The target was the KH-like domain of the GTPase Der from Moorella thermoacetica: RRVATGTLNAVVREAVLLTPPPSVKGQEVKIYYATQVKVKPPTFVFFTNRPEGVHFSYQRYLENQLRQAFGFEGTPIRLIFRRGR

The starting binder was a nanobody (VHH): QVQLVESGGGVVQPGRSLRLSCAASGFTISTYLTGWYRQAPGKQRELVARIYGRVGLPNYADSVKGRFTISRDNSKNTMYLQMNSLKPEDTAVYYCAARSPLSGSLRMEHWGQGTQVTVSS

Predicted starting complex, target first:
């Protein structure tokens, strides 16, 4: 299943506002936007200022938000974090 | 205390419409993942429709797409399911359900008592 980029980013913005990413070594972690790059399995790239700083627990949080919003229950999904902006 | 109360079920002929209501208390309905599930006799409970977060993003089961519409009235803290073009296979007990967006579980946490919908000629 492919998710429209505008809808994806509305969900990501709400998720980030509800629970911001933890800082790493005193530096703020920002999630700028996401895009879906594959369908099988659904694969989402998140562009961030600190891809190595997105803690595993926060990655699980984002995965759960995507599942709640788009329904991917029982389907493996992949999250990739890349430096951007 | 979180409570969900369904209403609007009944017996109708095929092709007719019903609107179900789910009155919520103890939480703000627009901040939770909320939705409708149904269970026919001898079958597992299944998702019918859900609305995610303040975004209000709906999802529907394939069997009801184009016929059913989920909506909310936030001023009344109430969720609705408009069911058009009803078929005998829509016969089931319909439950509203809710889950906090911060929950670690992917399962619905709160359930209403259910309302019977029967579609028969």
């Amino acid at each position: 299943r492919r998710v429209a980029t505008g809808t994806l980013n509305a969900v990501v913005r709400e998720a980030v506002l509800l629970t911001p990413p933890p800082s790493v070594k005193g530096q703020e972690v920002k999630i700028y936007y996401a895009t879906q790059v594959k369908v099988k399995p659904p694969t989402f790239v998140f562009f961030t200022n600190r891809p190595e700083g997105v803690h595993f627990s926060y990655q699980r949080y984002l995965e759960n938000q995507l599942r709640q919003a788009f329904g991917f229950e029982g389907t493996p999904i992949r999250l990739i974090f890349r430096r951007g902006r | 205390q979180v409570q969900l109360v369904e209403s609007g079920g009944g017996v109708v002929q095929p092709g007719r419409s019903l609107r179900l209501s789910c009155a919520a208390s103890g939480f703000t309905i627009s901040t939770y993942l909320t939705g409708w599930y149904r269970q026919a006799p001898g079958k597992q409970r299944e998702l019918v429709a859900r609305i995610y977060g303040r975004v209000g993003l709906p999802n529907y089961a394939d069997s009801v797409k184009g016929r059913f519409t989920i909506s909310r009235d936030n001023s009344k803290n109430t969720m609705y399911l408009q069911m058009n073009s009803l078929k005998p296979e829509d016969t089931a007990v319909y439950y509203c359900a809710a889950r906090s967006p911060l929950s670690g579980s992917l399962r619905m946490e709160h359930w209403g008592q259910g309302t019977q919908v029967t579609v028969s000629s």

The site was largely helical. One stretch of the target contributed T7, A10, V11, E14, A15 and L18, another contributed N64, Q65 and R67 through F70, and loops added R1, T19, G71 and E73. Numbering is sequential along each chain, with no antibody scheme applied. All structures and binding effects here were computed rather than measured, however plausible they look.

In the starting nanobody, CDR2 covered the target's hydrophobic A10, V11, A69 and F70 with Y52, V55 and L57, while its backbone hydrogen-bonded to target E14. CDR3 reached target L18 and the polar group of N64, Q65, R67 and Q68, and CDR1 set L33 against Q68. Each round mutated the incumbent, the best design up to that point, and was judged against it.

## Round 1: L33T and L57V

With L33T in CDR1 and L57V in CDR2, the design ranked about level with the start. The smaller, polar T33 only grazed target Q68, where leucine had rested. V57 kept target T7 but exchanged A69 and F70 for V11. Elsewhere, binder Y52 gained contact with target E14, while the binder lost the R50 salt bridge to E73, the N59 hydrogen bond to the A69 backbone and the P101 contact with L18. The ranking tolerated all this rearrangement, but neither mutation was kept.

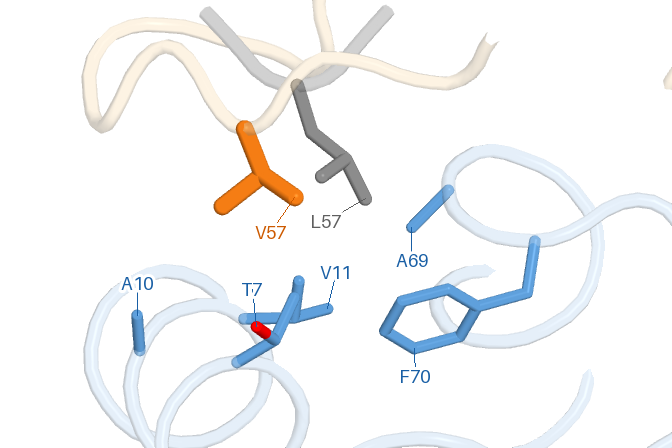
L57V beside target T7, A10, V11, A69 and F70, with the old side chain in gray, the new one in orange and target residues in blue. Only one of the repeated predictions is pictured each time, with dashes for its possible hydrogen bonds; the text follows the consensus of the predictions, so the two can differ.

## Round 2: R50E

The CDR2 charge reversal R50E brought a large predicted loss. Arginine had formed a salt bridge with target E73, and with glutamate the nanobody could no longer be placed reliably. Repulsion between the two carboxylates is a reasonable inference, especially as losing the bridge had been tolerated in round 1. R50 stayed.

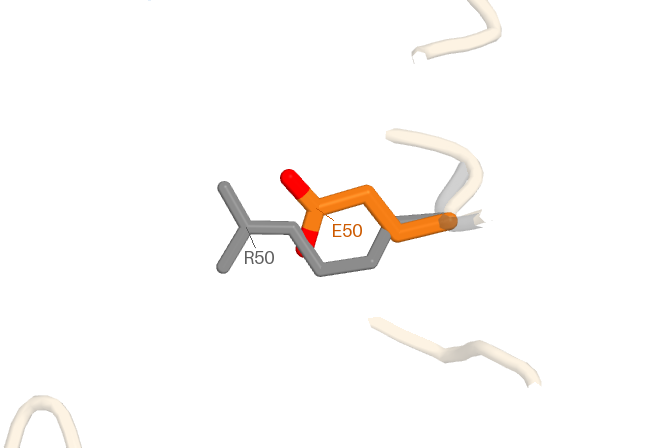
R50E, with the old binder laid onto the new pose and no target residue near enough to draw.

## Round 3: Y52M, N59M and R99S

Combining Y52M and N59M in CDR2 with R99S in CDR3 gave a design that ranked far lower. Binder Y52 had lain against target V11, Q68 and A69 and hydrogen-bonded to Q65. Binder N59 had bonded to the target's A69 backbone, and R99 had leaned on Q68. The mutant had no dependable binding mode and was dropped. Methionine offers neither tyrosine's flat ring nor its hydroxyl, which makes Y52M a natural suspect, though the round did not isolate it.

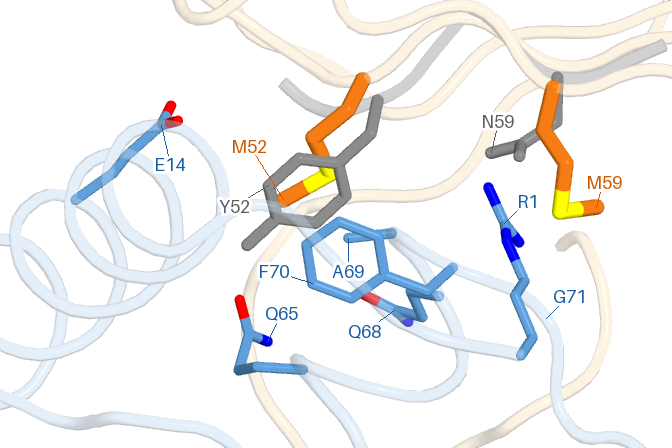
Y52M and N59M with target R1, E14, Q65, Q68, A69, F70 and G71.

## Round 4: I29L and L57V

Pairing I29L in CDR1 with L57V left predicted affinity essentially unchanged. Neither residue at binder position 29 made lasting contact with the target. V57 held on to target T7 and F70 but no longer reached A69, and the hydrogen bond from binder N59 moved from the backbone of A69 to that of F70. Binder Y52 and V55 gained packing against target Q65 and V11, respectively, while L106 left target N64. CDR2 seemed to settle around the shorter side chain, and the start remained the incumbent.

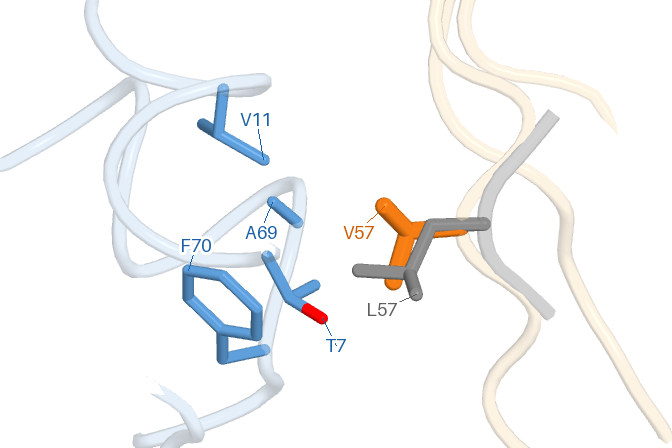
L57V with target T7, V11, A69 and F70.

## Round 5: G53Q, P101A and L106V

G53Q in CDR2, together with P101A and L106V in CDR3, was expected to reduce affinity sharply. Binder G53 had sat just within reach of target E14. P101 had touched target L18 and bonded through its backbone to Q65, and L106 had lain along target N64 and R67. No trustworthy placement emerged for the mutant, which was discarded. Crowding near E14, thinner hydrophobic packing from CDR3, or both could have been responsible.

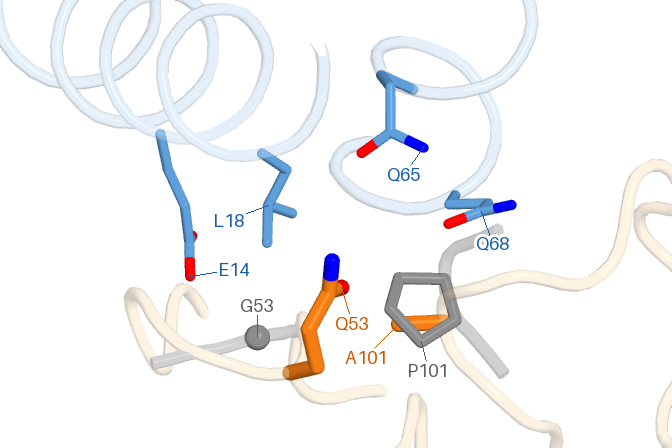
P101A and G53Q with target E14, L18, Q65 and Q68.

## Round 6: I29L, P101L and E109Q

I29L returned alongside the CDR3 mutations P101L and E109Q, and the design ranked higher. Only position 101 was steadily at the interface, where leucine preserved proline's contact with target L18 and its backbone hydrogen bond to Q65. Binder L106 lost its packing against target N64.

Leucine is a good chemical partner for L18, and removing proline frees the loop's backbone, but the contacts showed no clear source for the gain and no single mutation can claim it. All three passed into the new incumbent.

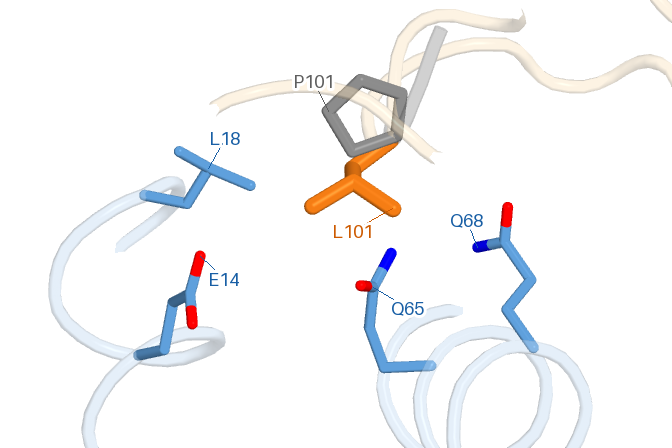
P101L with target E14, L18, Q65 and Q68.

## Round 7: T28I and R99S

T28I in CDR1 and R99S in CDR3 produced a predicted gain. Binder position 28 had no stable contact before or after. In the incumbent, R99 had both packed against and hydrogen-bonded to target Q68, and serine did neither. Binder R50 also gave up the packing on Q68 and the bonds to the target's R67 and Q68 backbone that it had made in that design. In exchange, binder S105 gained a backbone hydrogen bond to Q68, and L106 met target E73.

Removing the long arginine may have let the later part of CDR3 settle against the target, although a contribution from T28I cannot be excluded. Both were carried forward. The result also made R99S a less likely cause of the loss in round 3.

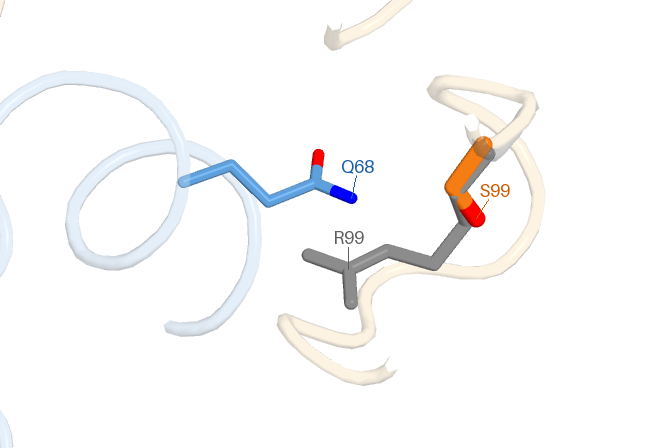
R99S with target Q68.

## Round 8: L33T, G104E and S105Y

A design carrying L33T in CDR1 with G104E and S105Y in CDR3 ranked far below the incumbent. Some of its contacts looked attractive: T33 added a hydrogen bond to target Q68, and E104 formed a salt bridge with target R60 while retaining the backbone bond to N64. However, Y105 lost serine's backbone bond to Q68 and merely brushed N64, and binder L106 moved from target Q68 and E73 to N64. In CDR2, Y52 gained packing on target Q65 and V55 lost V11.

The CDR3 contacts acquired in round 7 were thus undone, and the new polar bonds apparently could not compensate. None of the mutations was retained.

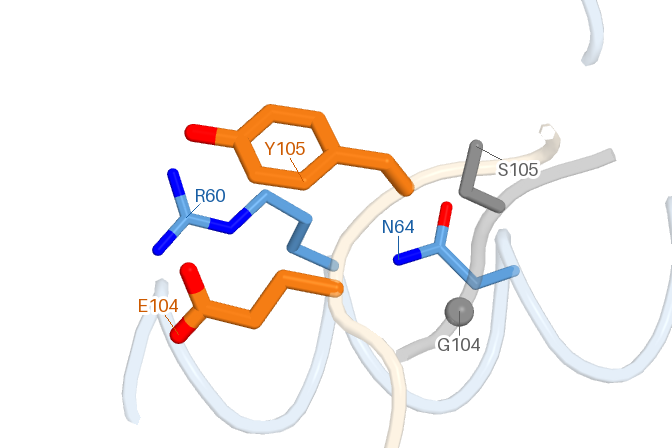
G104E and S105Y with target R60 and N64, the old binder laid onto the new pose.

## Round 9: L106Y

L106Y in CDR3 made no appreciable difference to the ranking. Tyrosine stayed against target E73 but lay on R67 instead of Q68. Binder R50 regained a hydrogen bond to the R67 backbone, while L102 lost target L18. This part of the site appeared to have room for an aromatic ring without rewarding it, so the incumbent kept leucine.

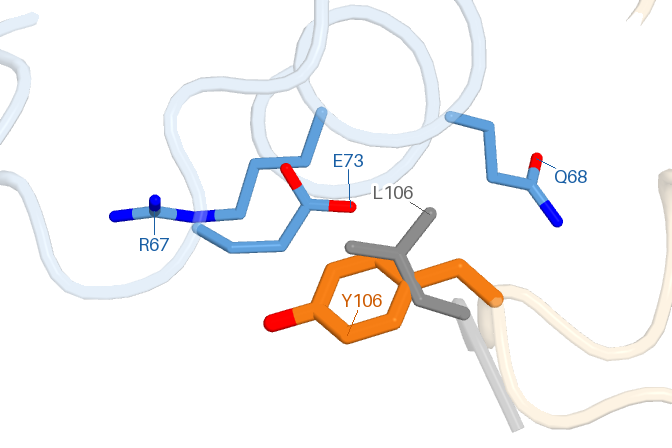
L106Y with target R67, Q68 and E73.

## Round 10: G53H

On its own, G53H in CDR2 caused a large predicted loss. Glycine had only skimmed target E14, yet with histidine the complex had no well-defined arrangement. The neighbouring binder residues R54 and V55 both bonded to E14 through their backbones, so a side chain at 53 may have crowded that glutamate or distorted the turn. This reading also fits round 5, which put glutamine there. G53 was retained.

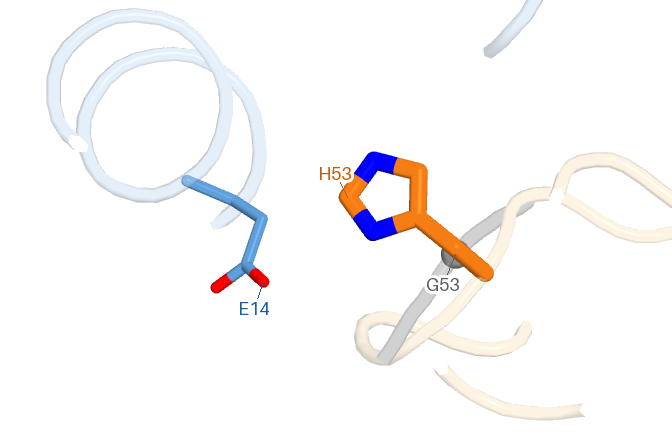
G53H with target E14.

## Round 11: L57V

Tried alone, L57V ranked slightly higher. Valine touched target T7 and F70 just as leucine had in the incumbent, and binder V55 lost its contact with target V11, so the contacts did not explain the edge. Given the level results in rounds 1 and 4, either aliphatic residue seemed to suit this patch, with a small preference for valine in this background. The V57 design became the incumbent.

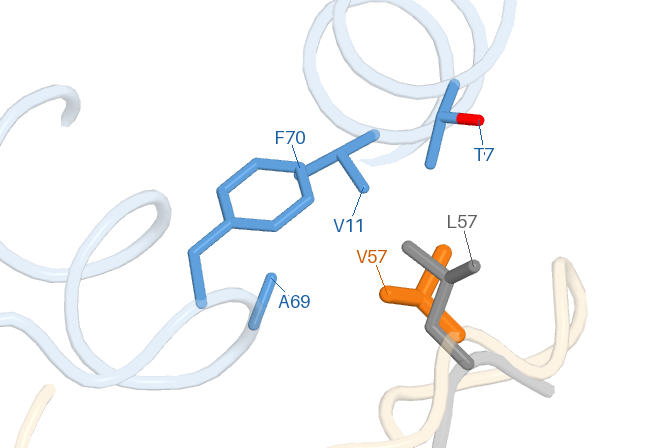
L57V with target T7, V11, A69 and F70.

## Round 12: S105H

The CDR3 mutation S105H gave a probable, though uncertain, predicted loss. Histidine preserved the backbone hydrogen bond to target Q68, but the adjacent binder L106 slipped off that residue. Binder R50 gained bonds to the target's R67 and Q68 backbone, and Y52 gained packing on Q65. Taken with the tyrosine in round 8, this hinted that a ring at 105 disturbs the seating of L106. Serine stayed.

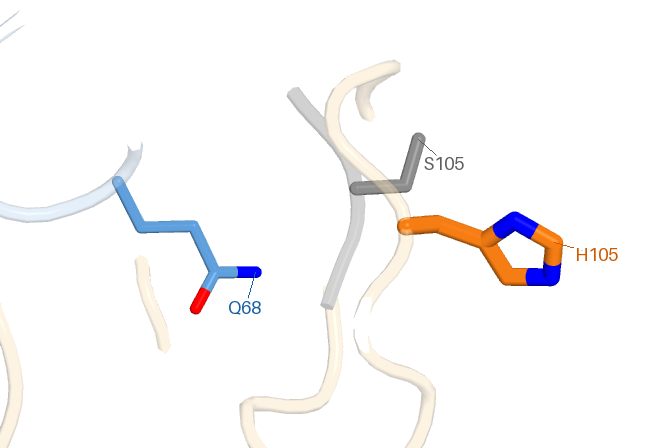
S105H with target Q68.

## Round 13: Y32G

Y32G in CDR1 was expected to enhance affinity. Neither tyrosine nor glycine engaged the target persistently, and no contact changed elsewhere, so the interface offered no explanation. An indirect effect on loop shape, next to binder L33, is possible but speculative. G32 joined the incumbent.

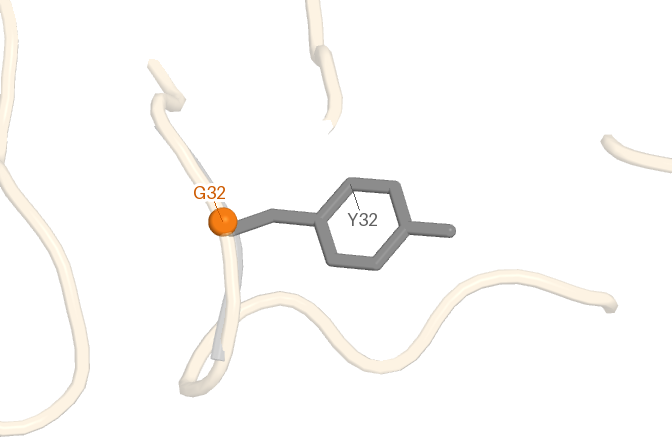
Y32G, with no target residue near enough to draw.

## Round 14: R54A

Trimming CDR2 with R54A was neutral for predicted affinity. Alanine made the same backbone hydrogen bond to target E14 as arginine. An arginine beside a glutamate might suggest an important charge pair, but here the main chain appeared to do the work. The incumbent was unchanged.

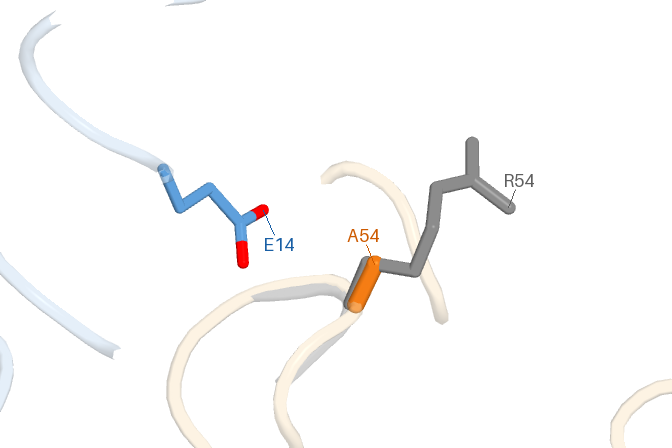
R54A with target E14.

## Round 15: L29F, S99R and G104S

With L29F in CDR1 and S99R and G104S in CDR3, the design ranked lower. F29, like leucine, had no settled target contact. S104 grazed target N64, whereas glycine had grazed Q68 as well. The restored R99 hydrogen-bonded to Q68, and binder R50 recovered its salt bridge with target E73. Meanwhile, binder S105 and L106 both lost their hold on Q68, and V57 left target T7.

This partly mirrored round 7, suggesting that R99 competes with the later part of CDR3 for Q68, although position 99 was never changed alone. The mutations were not adopted.

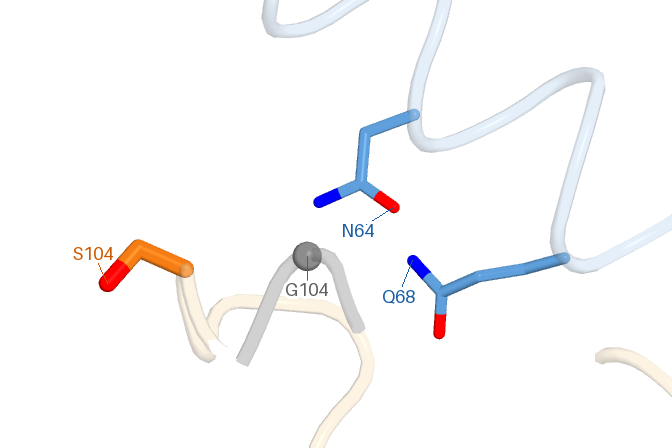
G104S with target N64 and Q68.

## The final design

The best design was the incumbent from round 13. It carried T28I, I29L, Y32G, L57V, R99S, P101L and E109Q, ranked far higher than the start, and had a confidently predicted interface.

Its sequence was: QVQLVESGGGVVQPGRSLRLSCAASGFILSTGLTGWYRQAPGKQRELVARIYGRVGVPNYADSVKGRFTISRDNSKNTMYLQMNSLKPEDTAVYYCAASSLLSGSLRMQHWGQGTQVTVSS

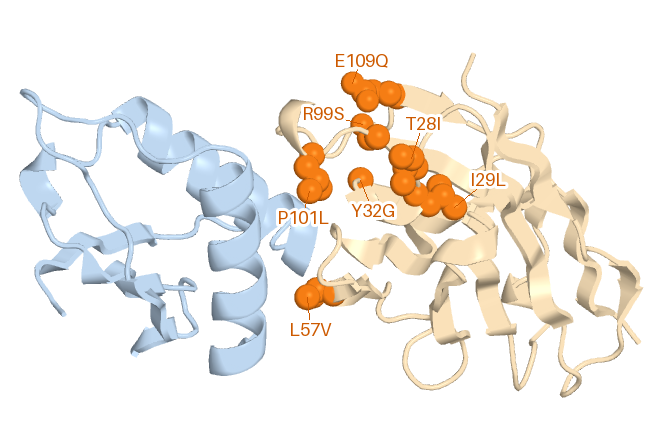
The whole final complex, with the target in pale blue, the binder in pale orange and side chains that differ from the start as orange spheres.

## What this target wants

The predictions favored hydrophobic side chains against the target's helices, secured mostly by backbone hydrogen bonds. In CDR2, that meant tyrosine at 52, covering target V11, Q68 and A69 and bonding to Q65. It also meant compact aliphatic residues at 55, over target A10 and E14, and at 57, over T7, V11 and F70. The backbone at binder 54 and 55 held E14, with glycine preferred at 53 and the long side chain at 54 dispensable.

In CDR3, the favored arrangement put leucines 101 and 102 on target L18, with the backbone of 101 bonding to Q65 and Q68. Target Q68 was the hub, also met by binder L33, the S105 backbone and L106. Position 106 reached target E73 and accepted leucine or tyrosine. Small residues at 99, 104 and 105 accompanied the best rankings, though mostly on evidence from combined mutations, and glycine at 32 helped without steady contact.

The predictions argued against an acidic residue at binder 50 and bulk at 53, and more tentatively against replacing Y52, placing a ring at 105 or restoring arginine at 99. They did not favor gaining a salt bridge at the expense of CDR3's fit around target Q68.